Side-chain replacements in a nanobody designed against thermonuclease

The thermonuclease surface covered by the nanobody was mostly helical. It consisted of a stretch rich in lysine and glutamate, with an isoleucine among the charges, and a neighboring helix end where an arginine led into a glycine and leucine loop.

Target sequence: MVKLYNYKAKVTKVIDGDTIDCDIDLGFNVHIFERFRLDGIDTPELTGADKEKGKEAKNIVTKELLNKEIAIETDKPLKTDKYGRWVATVYLDGVNYNETLLERGLAKKYGS

Starting nanobody sequence: EVQLVESGGGLVQAGGSLRLSCVASGIILGKYDVAWYRQPPGNERDWVATILPDIPVYADSVKGRFTVSRDNAKNTLYLQMNSLEPEDTATYYCWDRRRQIWGQGTLVTVSS

Residues were numbered sequentially along each chain, not by an antibody scheme. All structures and outcomes were computed predictions, and none was checked by experiment.

In the starting complex, binder Tyr37, Thr50 and Arg97 converged on target Glu56, while binder Trp47 and Trp95 lay against the same helix. Binder Asp33 in CDR1 paired with target Arg104. Each step altered the working design, meaning the best nanobody obtained up to that point, and was compared with it.

Step 1. Leucine 52, a CDR2 residue resting on target Ile60 and Glu64, was changed to isoleucine. Relative to the working design, predicted binding was far worse. No reliable pose emerged. Since both side chains are hydrophobic and equal in size, branching nearer the backbone may have fitted poorly in this setting.

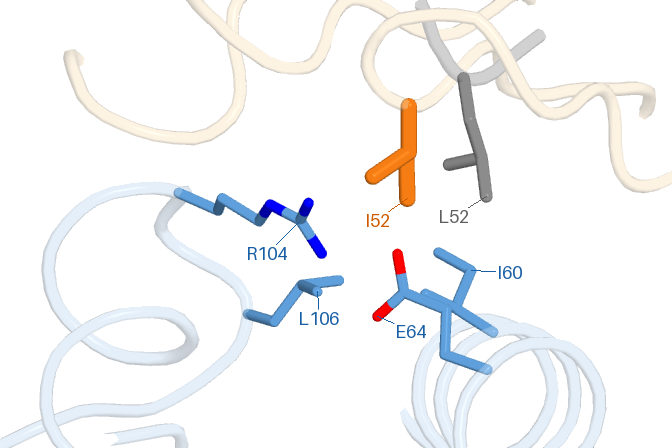
Leucine 52 (gray) to isoleucine (orange), with target Ile60, Glu64, Arg104 and Leu106 (blue). Dashes in these pictures mark polar contacts in a single prediction; the text goes by what most predictions agree on, which may be fewer bonds.

Step 2. Alanine 35 in CDR1, which grazed target Glu56, was changed to proline. This produced a large decline in predicted binding, and the nanobody could not be placed with confidence. Proline lacks a backbone amide hydrogen and may have distorted the local fold.

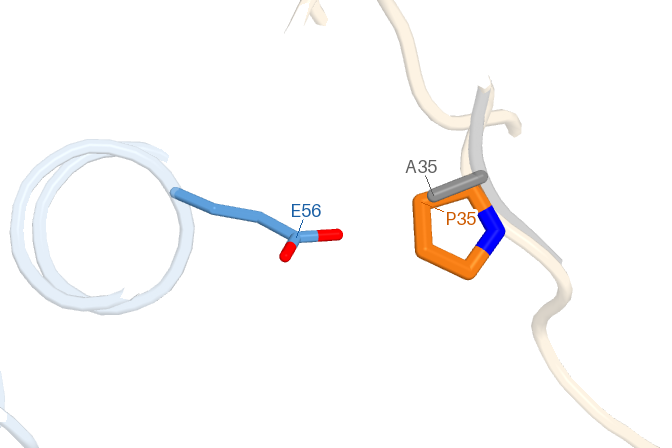
Alanine 35 to proline, overlaid beside target Glu56.

Step 3. The replacements were leucine 52 to lysine and, in CDR3, arginine 98 to histidine. The leucine had touched target Ile60 and Glu64, and the arginine target Arg104. The modelled interaction lost much of its strength, and its geometry was uncertain. A charge beside the nonpolar Ile60 was a possible cause, although neither change was isolated.

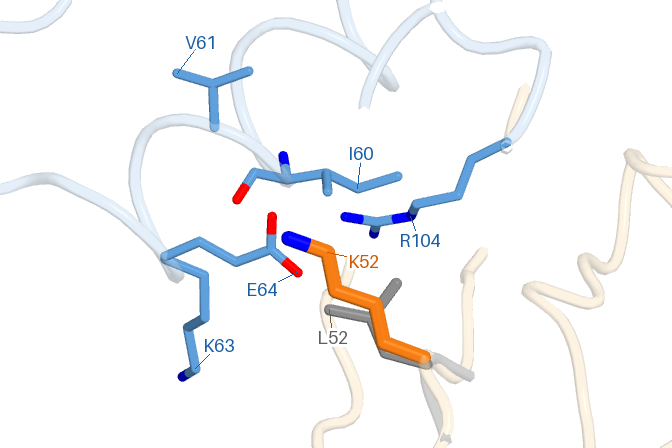
Leucine 52 to lysine, overlaid near target Ile60, Lys63 and Glu64.

Step 4. Threonine 50, leucine 52 and arginine 98 were each changed to phenylalanine. The threonine, in CDR2, had hydrogen-bonded to target Glu56 and shared target Ile60 with the leucine, while the arginine had met target Arg104. The set appeared highly detrimental to predicted binding. No dependable pose was found, perhaps because the rings crowded the helix and removed a hydrogen bond.

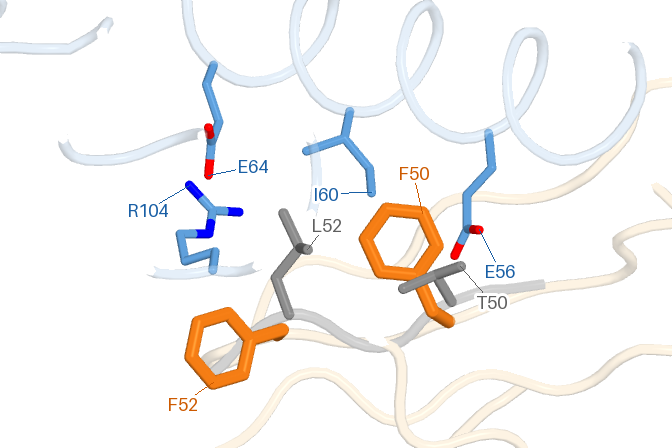
Threonine 50 and leucine 52 to phenylalanine, overlaid near target Glu56, Ile60, Glu64 and Arg104.

Step 5. Aspartate 33 and CDR3 arginine 97, salt-bridged to target Arg104 and Glu56 respectively, were both changed to tryptophan. The pair was predicted to strongly disfavor complex formation. The binding geometry went unresolved, plausibly because bulky neutral rings had replaced complementary charges.

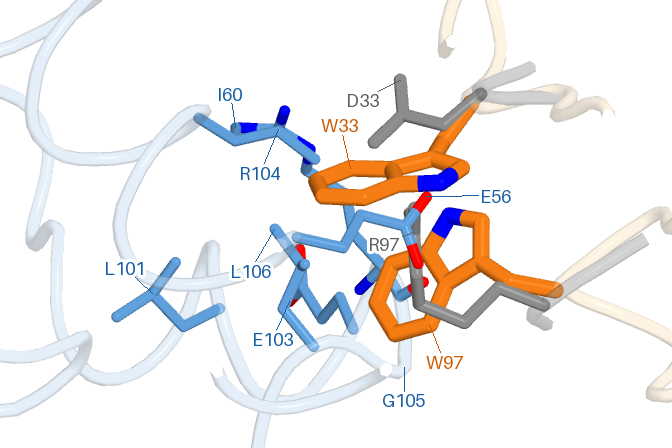
Aspartate 33 and arginine 97 to tryptophan, overlaid near target Glu56, Arg104, Gly105 and Leu106.

Step 6. Isoleucine 28 was changed to threonine and valine 57 to leucine. The former, in CDR1, had no persistent target contact, whereas the latter, in CDR2, lay against target Asn59 and Lys63. Against the working design, computed binding was much poorer, with no trustworthy pose. Leucine may have been too long for the site, but an effect of the threonine on loop shape could not be excluded.

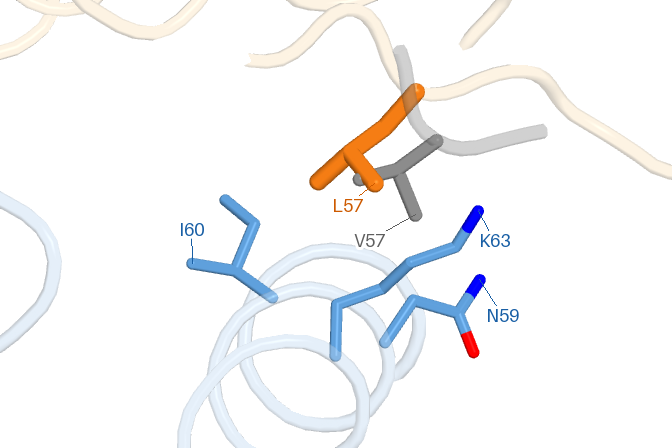
Valine 57 to leucine, with target Asn59, Ile60 and Lys63.

Step 7. Aspartate 33, the partner of target Arg104, was changed to tyrosine, and CDR2 tyrosine 58, which brushed target Asn59, to glutamate. Introducing both brought a steep drop in predicted binding and left the placement uncertain. Loss of the salt bridge seemed the likelier cause, though the changes were not separated.

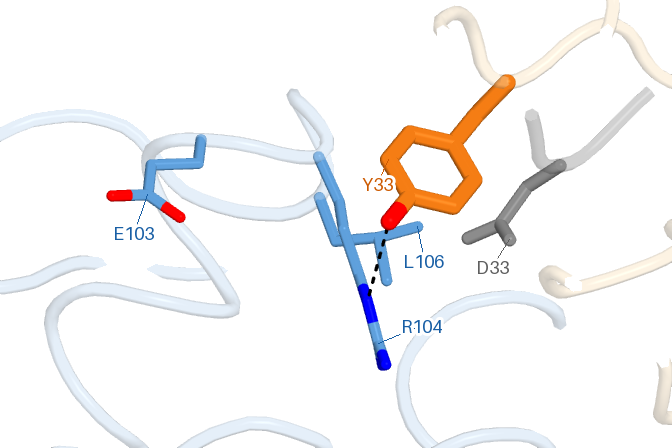
Aspartate 33 to tyrosine, with target Glu103, Arg104 and Leu106.

Step 8. The replacements were leucine 52 to isoleucine, arginine 97 to histidine and arginine 98 to proline. On the target, the leucine had touched Ile60 and Glu64, the first arginine Glu56, Gly105 and Leu106, and the second Arg104. The modelled interaction gained strength, and this variant became the working design.

Binder His97 hydrogen-bonded to target Glu56 and lay against it and Leu106. Binder Ile52 retained target Ile60, the proline only skimmed the surface, and binder Gln100 gained a hydrogen bond to the backbone of target Gly105. Because Ile52 alone had fared badly, the CDR3 pair evidently compensated or changed its setting, perhaps by stiffening the loop and removing positive charge near target Arg104.

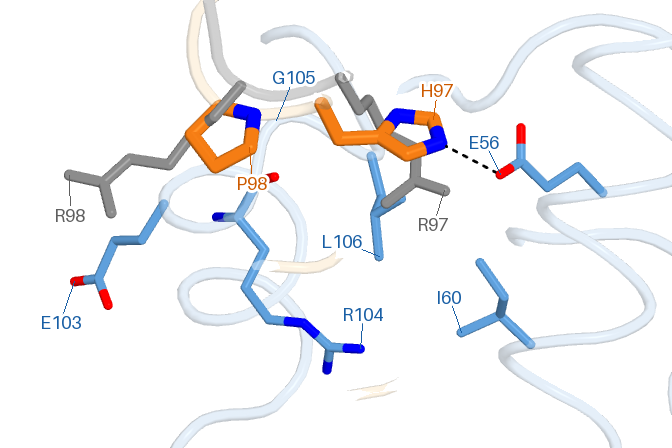
Arginine 97 to histidine and arginine 98 to proline, with target Glu56, Arg104, Gly105 and Leu106.

Step 9. Aspartate 33, still paired with target Arg104, was changed to asparagine. The replacement appeared severely harmful to predicted binding, and no convincing pose remained. Asparagine has nearly the same shape but is neutral, which suggested that the charge itself mattered.

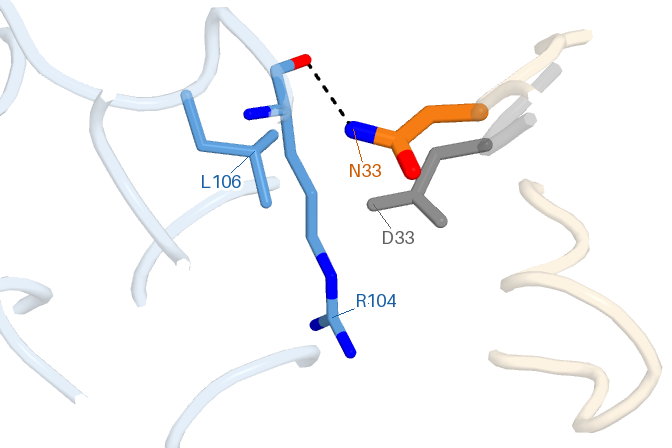
Aspartate 33 to asparagine, with target Arg104 and Leu106.

Step 10. Aspartate 33 was changed to asparagine, isoleucine 52 to threonine and CDR2 isoleucine 55 to valine. They had contacted target Arg104, Ile60 and Lys63, respectively. Complex formation was predicted to be far less favorable, and no arrangement was well supported. The asparagine could have sufficed, so the cost of the smaller CDR2 side chains remained unknown.

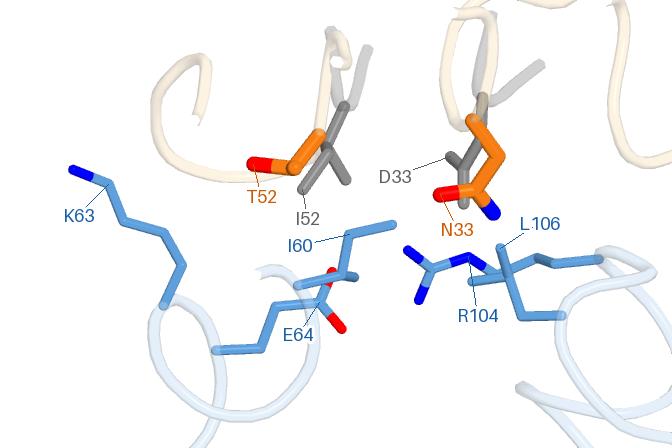
Aspartate 33 to asparagine and isoleucine 52 to threonine, overlaid near target Ile60, Glu64 and Arg104.

Step 11. Threonine 50 was changed to serine and isoleucine 52 to aspartate. Both had leaned on target Ile60, and the threonine had also bonded to target Glu56. Predicted binding was far below that of the working design, with no clear pose. Serine kept a hydroxyl, but both replacements withdrew nonpolar surface that probably helped cover Ile60.

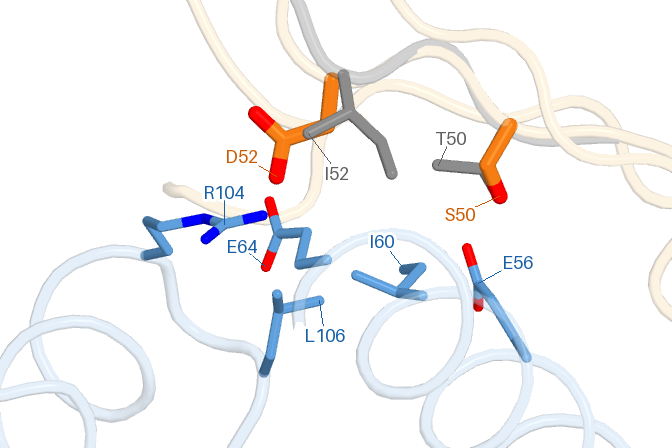
Threonine 50 to serine and isoleucine 52 to aspartate, overlaid near target Glu56, Ile60 and Glu64.

Step 12. Alanine 35 and threonine 50 were changed to tyrosine, and isoleucine 52 to methionine. The alanine had just reached target Glu56, the threonine had bonded to it, and the isoleucine had rested on target Ile60. The result was a sharp decline in computed binding. The pose was indeterminate, possibly because there was too little room for the rings around Glu56.

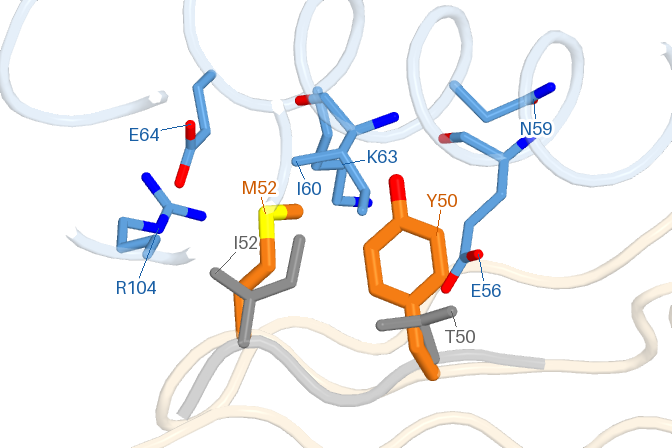
Threonine 50 to tyrosine and isoleucine 52 to methionine, overlaid near target Glu56, Asn59, Ile60 and Glu64.

Step 13. Tyrosine 58, in marginal contact with target Asn59, was changed to aspartate. The predicted interaction grew stronger, and the replacement entered the working design. The aspartate remained peripheral, but binder Ile52 now reached target Glu64 and binder Val57 met target Ile60. The benefit may therefore have been indirect, through closer seating of CDR2.

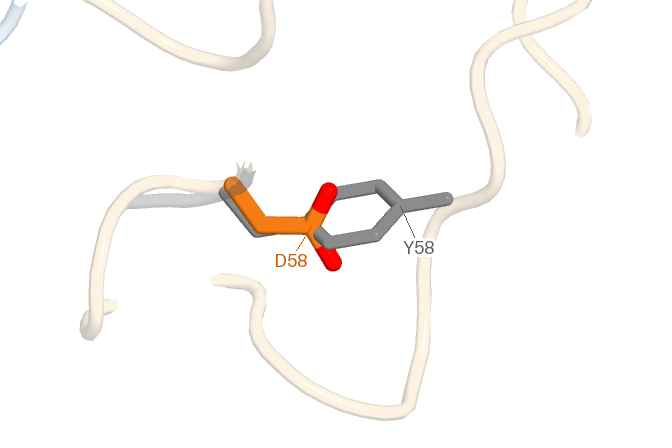
Tyrosine 58 to aspartate, with no target residue near enough to be drawn.

Step 14. Aspartate 33 was changed to asparagine, isoleucine 52 to methionine and proline 98 to phenylalanine. On the target, the aspartate had paired with Arg104, the isoleucine had met Ile60 and Glu64, and the proline had skimmed Glu103 through Gly105. The combination appeared very damaging to modelled binding and gave no reliable pose. Neutralizing position 33 again offered a sufficient explanation.

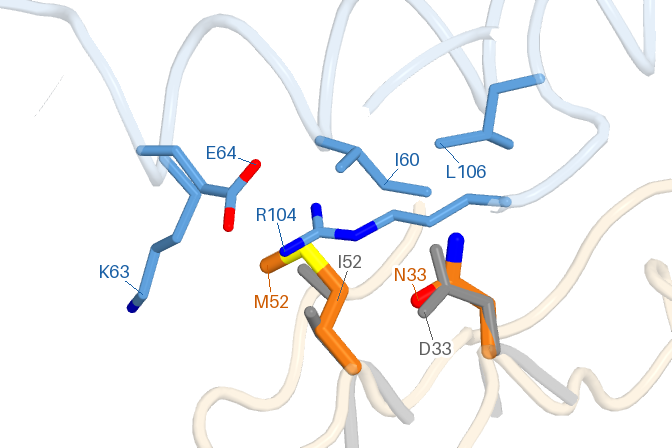
Aspartate 33 to asparagine and isoleucine 52 to methionine, with target Ile60, Glu64 and Arg104.

Step 15. Isoleucine 55, which lay against target Lys63, was changed to glutamine, and aspartate 58, at the edge of target Asn59, to glutamate. By prediction, the pair favored complex formation, and both were carried into the working design. Their own contacts were unchanged, while binder His97 gained a hydrogen bond to the backbone of target Gly105. Polar glutamine may have suited the lysine, but the contacts did not show which replacement helped.

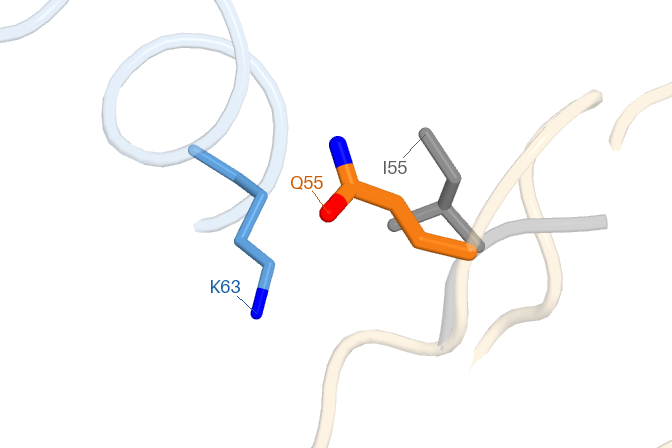
Isoleucine 55 to glutamine, with target Lys63.

Step 16. Aspartate 33, pressed against target Arg104 in a salt bridge, was changed to glycine. Compared with the working design, predicted binding was far worse. Glycine made no lasting target contact, and new packing between binder His97 and target Gly105 apparently could not make up for the missing charge pair.

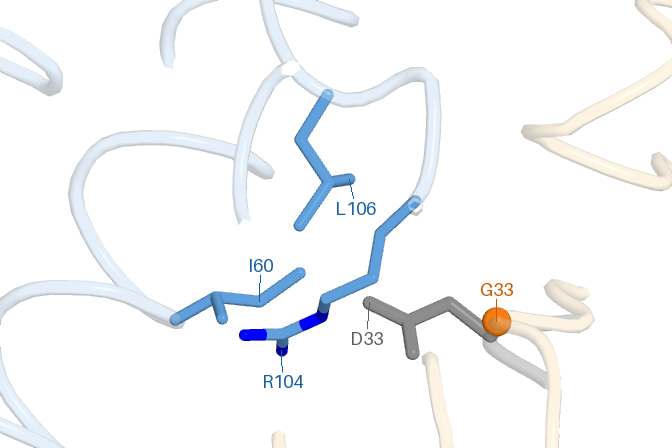
Aspartate 33 to glycine, with target Ile60, Arg104 and Leu106.

Step 17. Aspartate 33 and histidine 97 were changed to tyrosine, and isoleucine 52 to lysine. On the target, the aspartate had engaged Arg104, the histidine Glu56, Gly105 and Leu106, and the isoleucine Ile60 and Glu64. Introducing these gave a large fall in predicted binding. The nanobody adopted a different pose, with both tyrosines on target Val95 and the lysine salt-bridged to target Glu99. Removal of its former anchors probably allowed the shift.

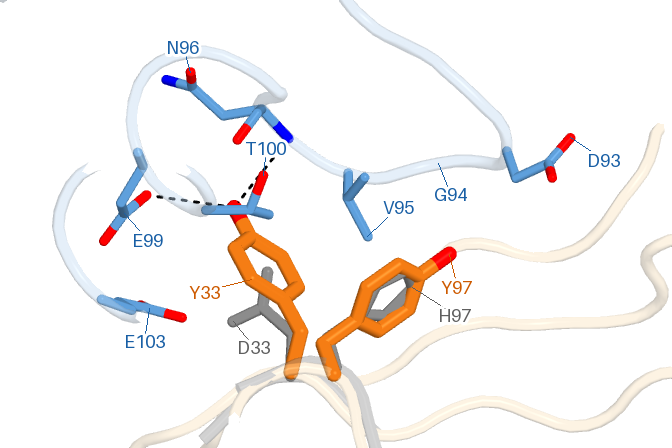
Aspartate 33 and histidine 97 to tyrosine, overlaid near target Val95, Asn96, Glu99 and Thr100.

Step 18. Threonine 50 was changed to glutamine and CDR3 glutamine 100 to serine. They had hydrogen-bonded to target Glu56 and the backbone of target Gly105, respectively. The modelled interaction weakened greatly, and its geometry was left in doubt. Both positions stayed polar, so side-chain reach may have mattered at either or both.

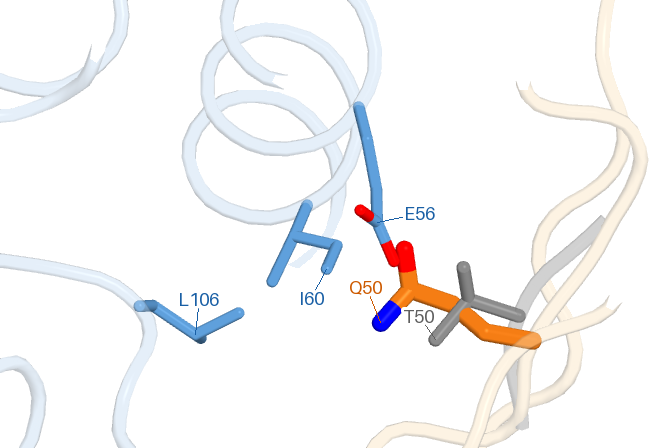
Threonine 50 to glutamine, overlaid near target Glu56, Ile60 and Leu106.

Step 19. Aspartate 33 and glutamine 55 were changed to serine, and CDR2 proline 56 to arginine. The aspartate had paired with target Arg104, while the glutamine had rested on target Lys63 and the proline had grazed it. The set appeared detrimental to predicted binding. Binder Ser33 touched target Leu106 instead, the other new residues scarcely reached Lys63, and binder His97 and Gln100 lost their hydrogen bonds to target Gly105. These lost polar contacts plausibly accounted for the decline.

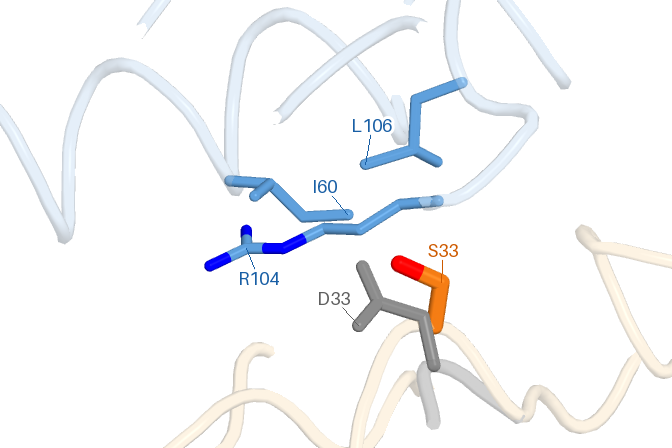
Aspartate 33 to serine, with target Ile60, Arg104 and Leu106.

The best design was that of step 15, which was predicted to bind far better than the starting nanobody and had a confidently modelled interface. It carried leucine 52 to isoleucine, isoleucine 55 to glutamine, tyrosine 58 to glutamate, arginine 97 to histidine and arginine 98 to proline.

Final nanobody sequence: EVQLVESGGGLVQAGGSLRLSCVASGIILGKYDVAWYRQPPGNERDWVATIIPDQPVEADSVKGRFTVSRDNAKNTLYLQMNSLEPEDTATYYCWDHPRQIWGQGTLVTVSS

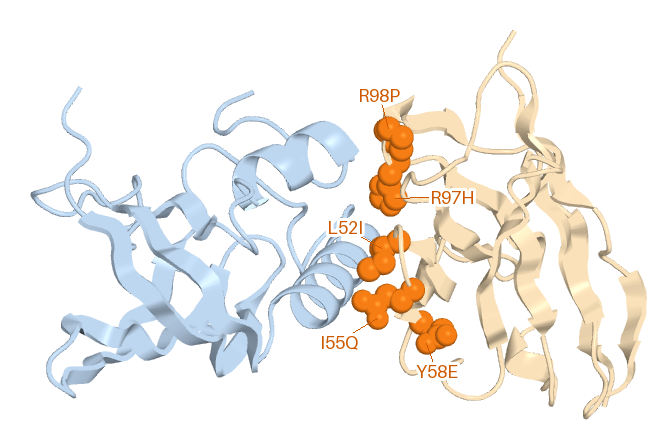
The final complex, with the target in pale blue, the binder in pale orange and side chains differing from the start as orange spheres.

Taken together, the predictions favored a negative charge at binder position 33 opposite target Arg104, as every variant lacking the aspartate fared worse. They also favored hydrogen-bond donors around target Glu56, supplied by binder Tyr37, Thr50 and His97, and a branched aliphatic residue at position 52 over target Ile60. Isoleucine served there only alongside His97 and Pro98, in a CDR3 that bonded to the backbone of target Gly105. Binder Trp47 and Trp95 provided aromatic packing along the helix, although neither they nor Tyr37 were varied. Near target Asn59 and Lys63, the preferred binder had Gln55, Val57 and an acidic residue at 58.

The predictions argued against neutralizing binder position 33 or placing proline at 35. Less directly, because the evidence came from combined replacements, they also disfavored large side chains at 50, charged or polar ones at 52, and bulky aromatic ones at 97 and 98.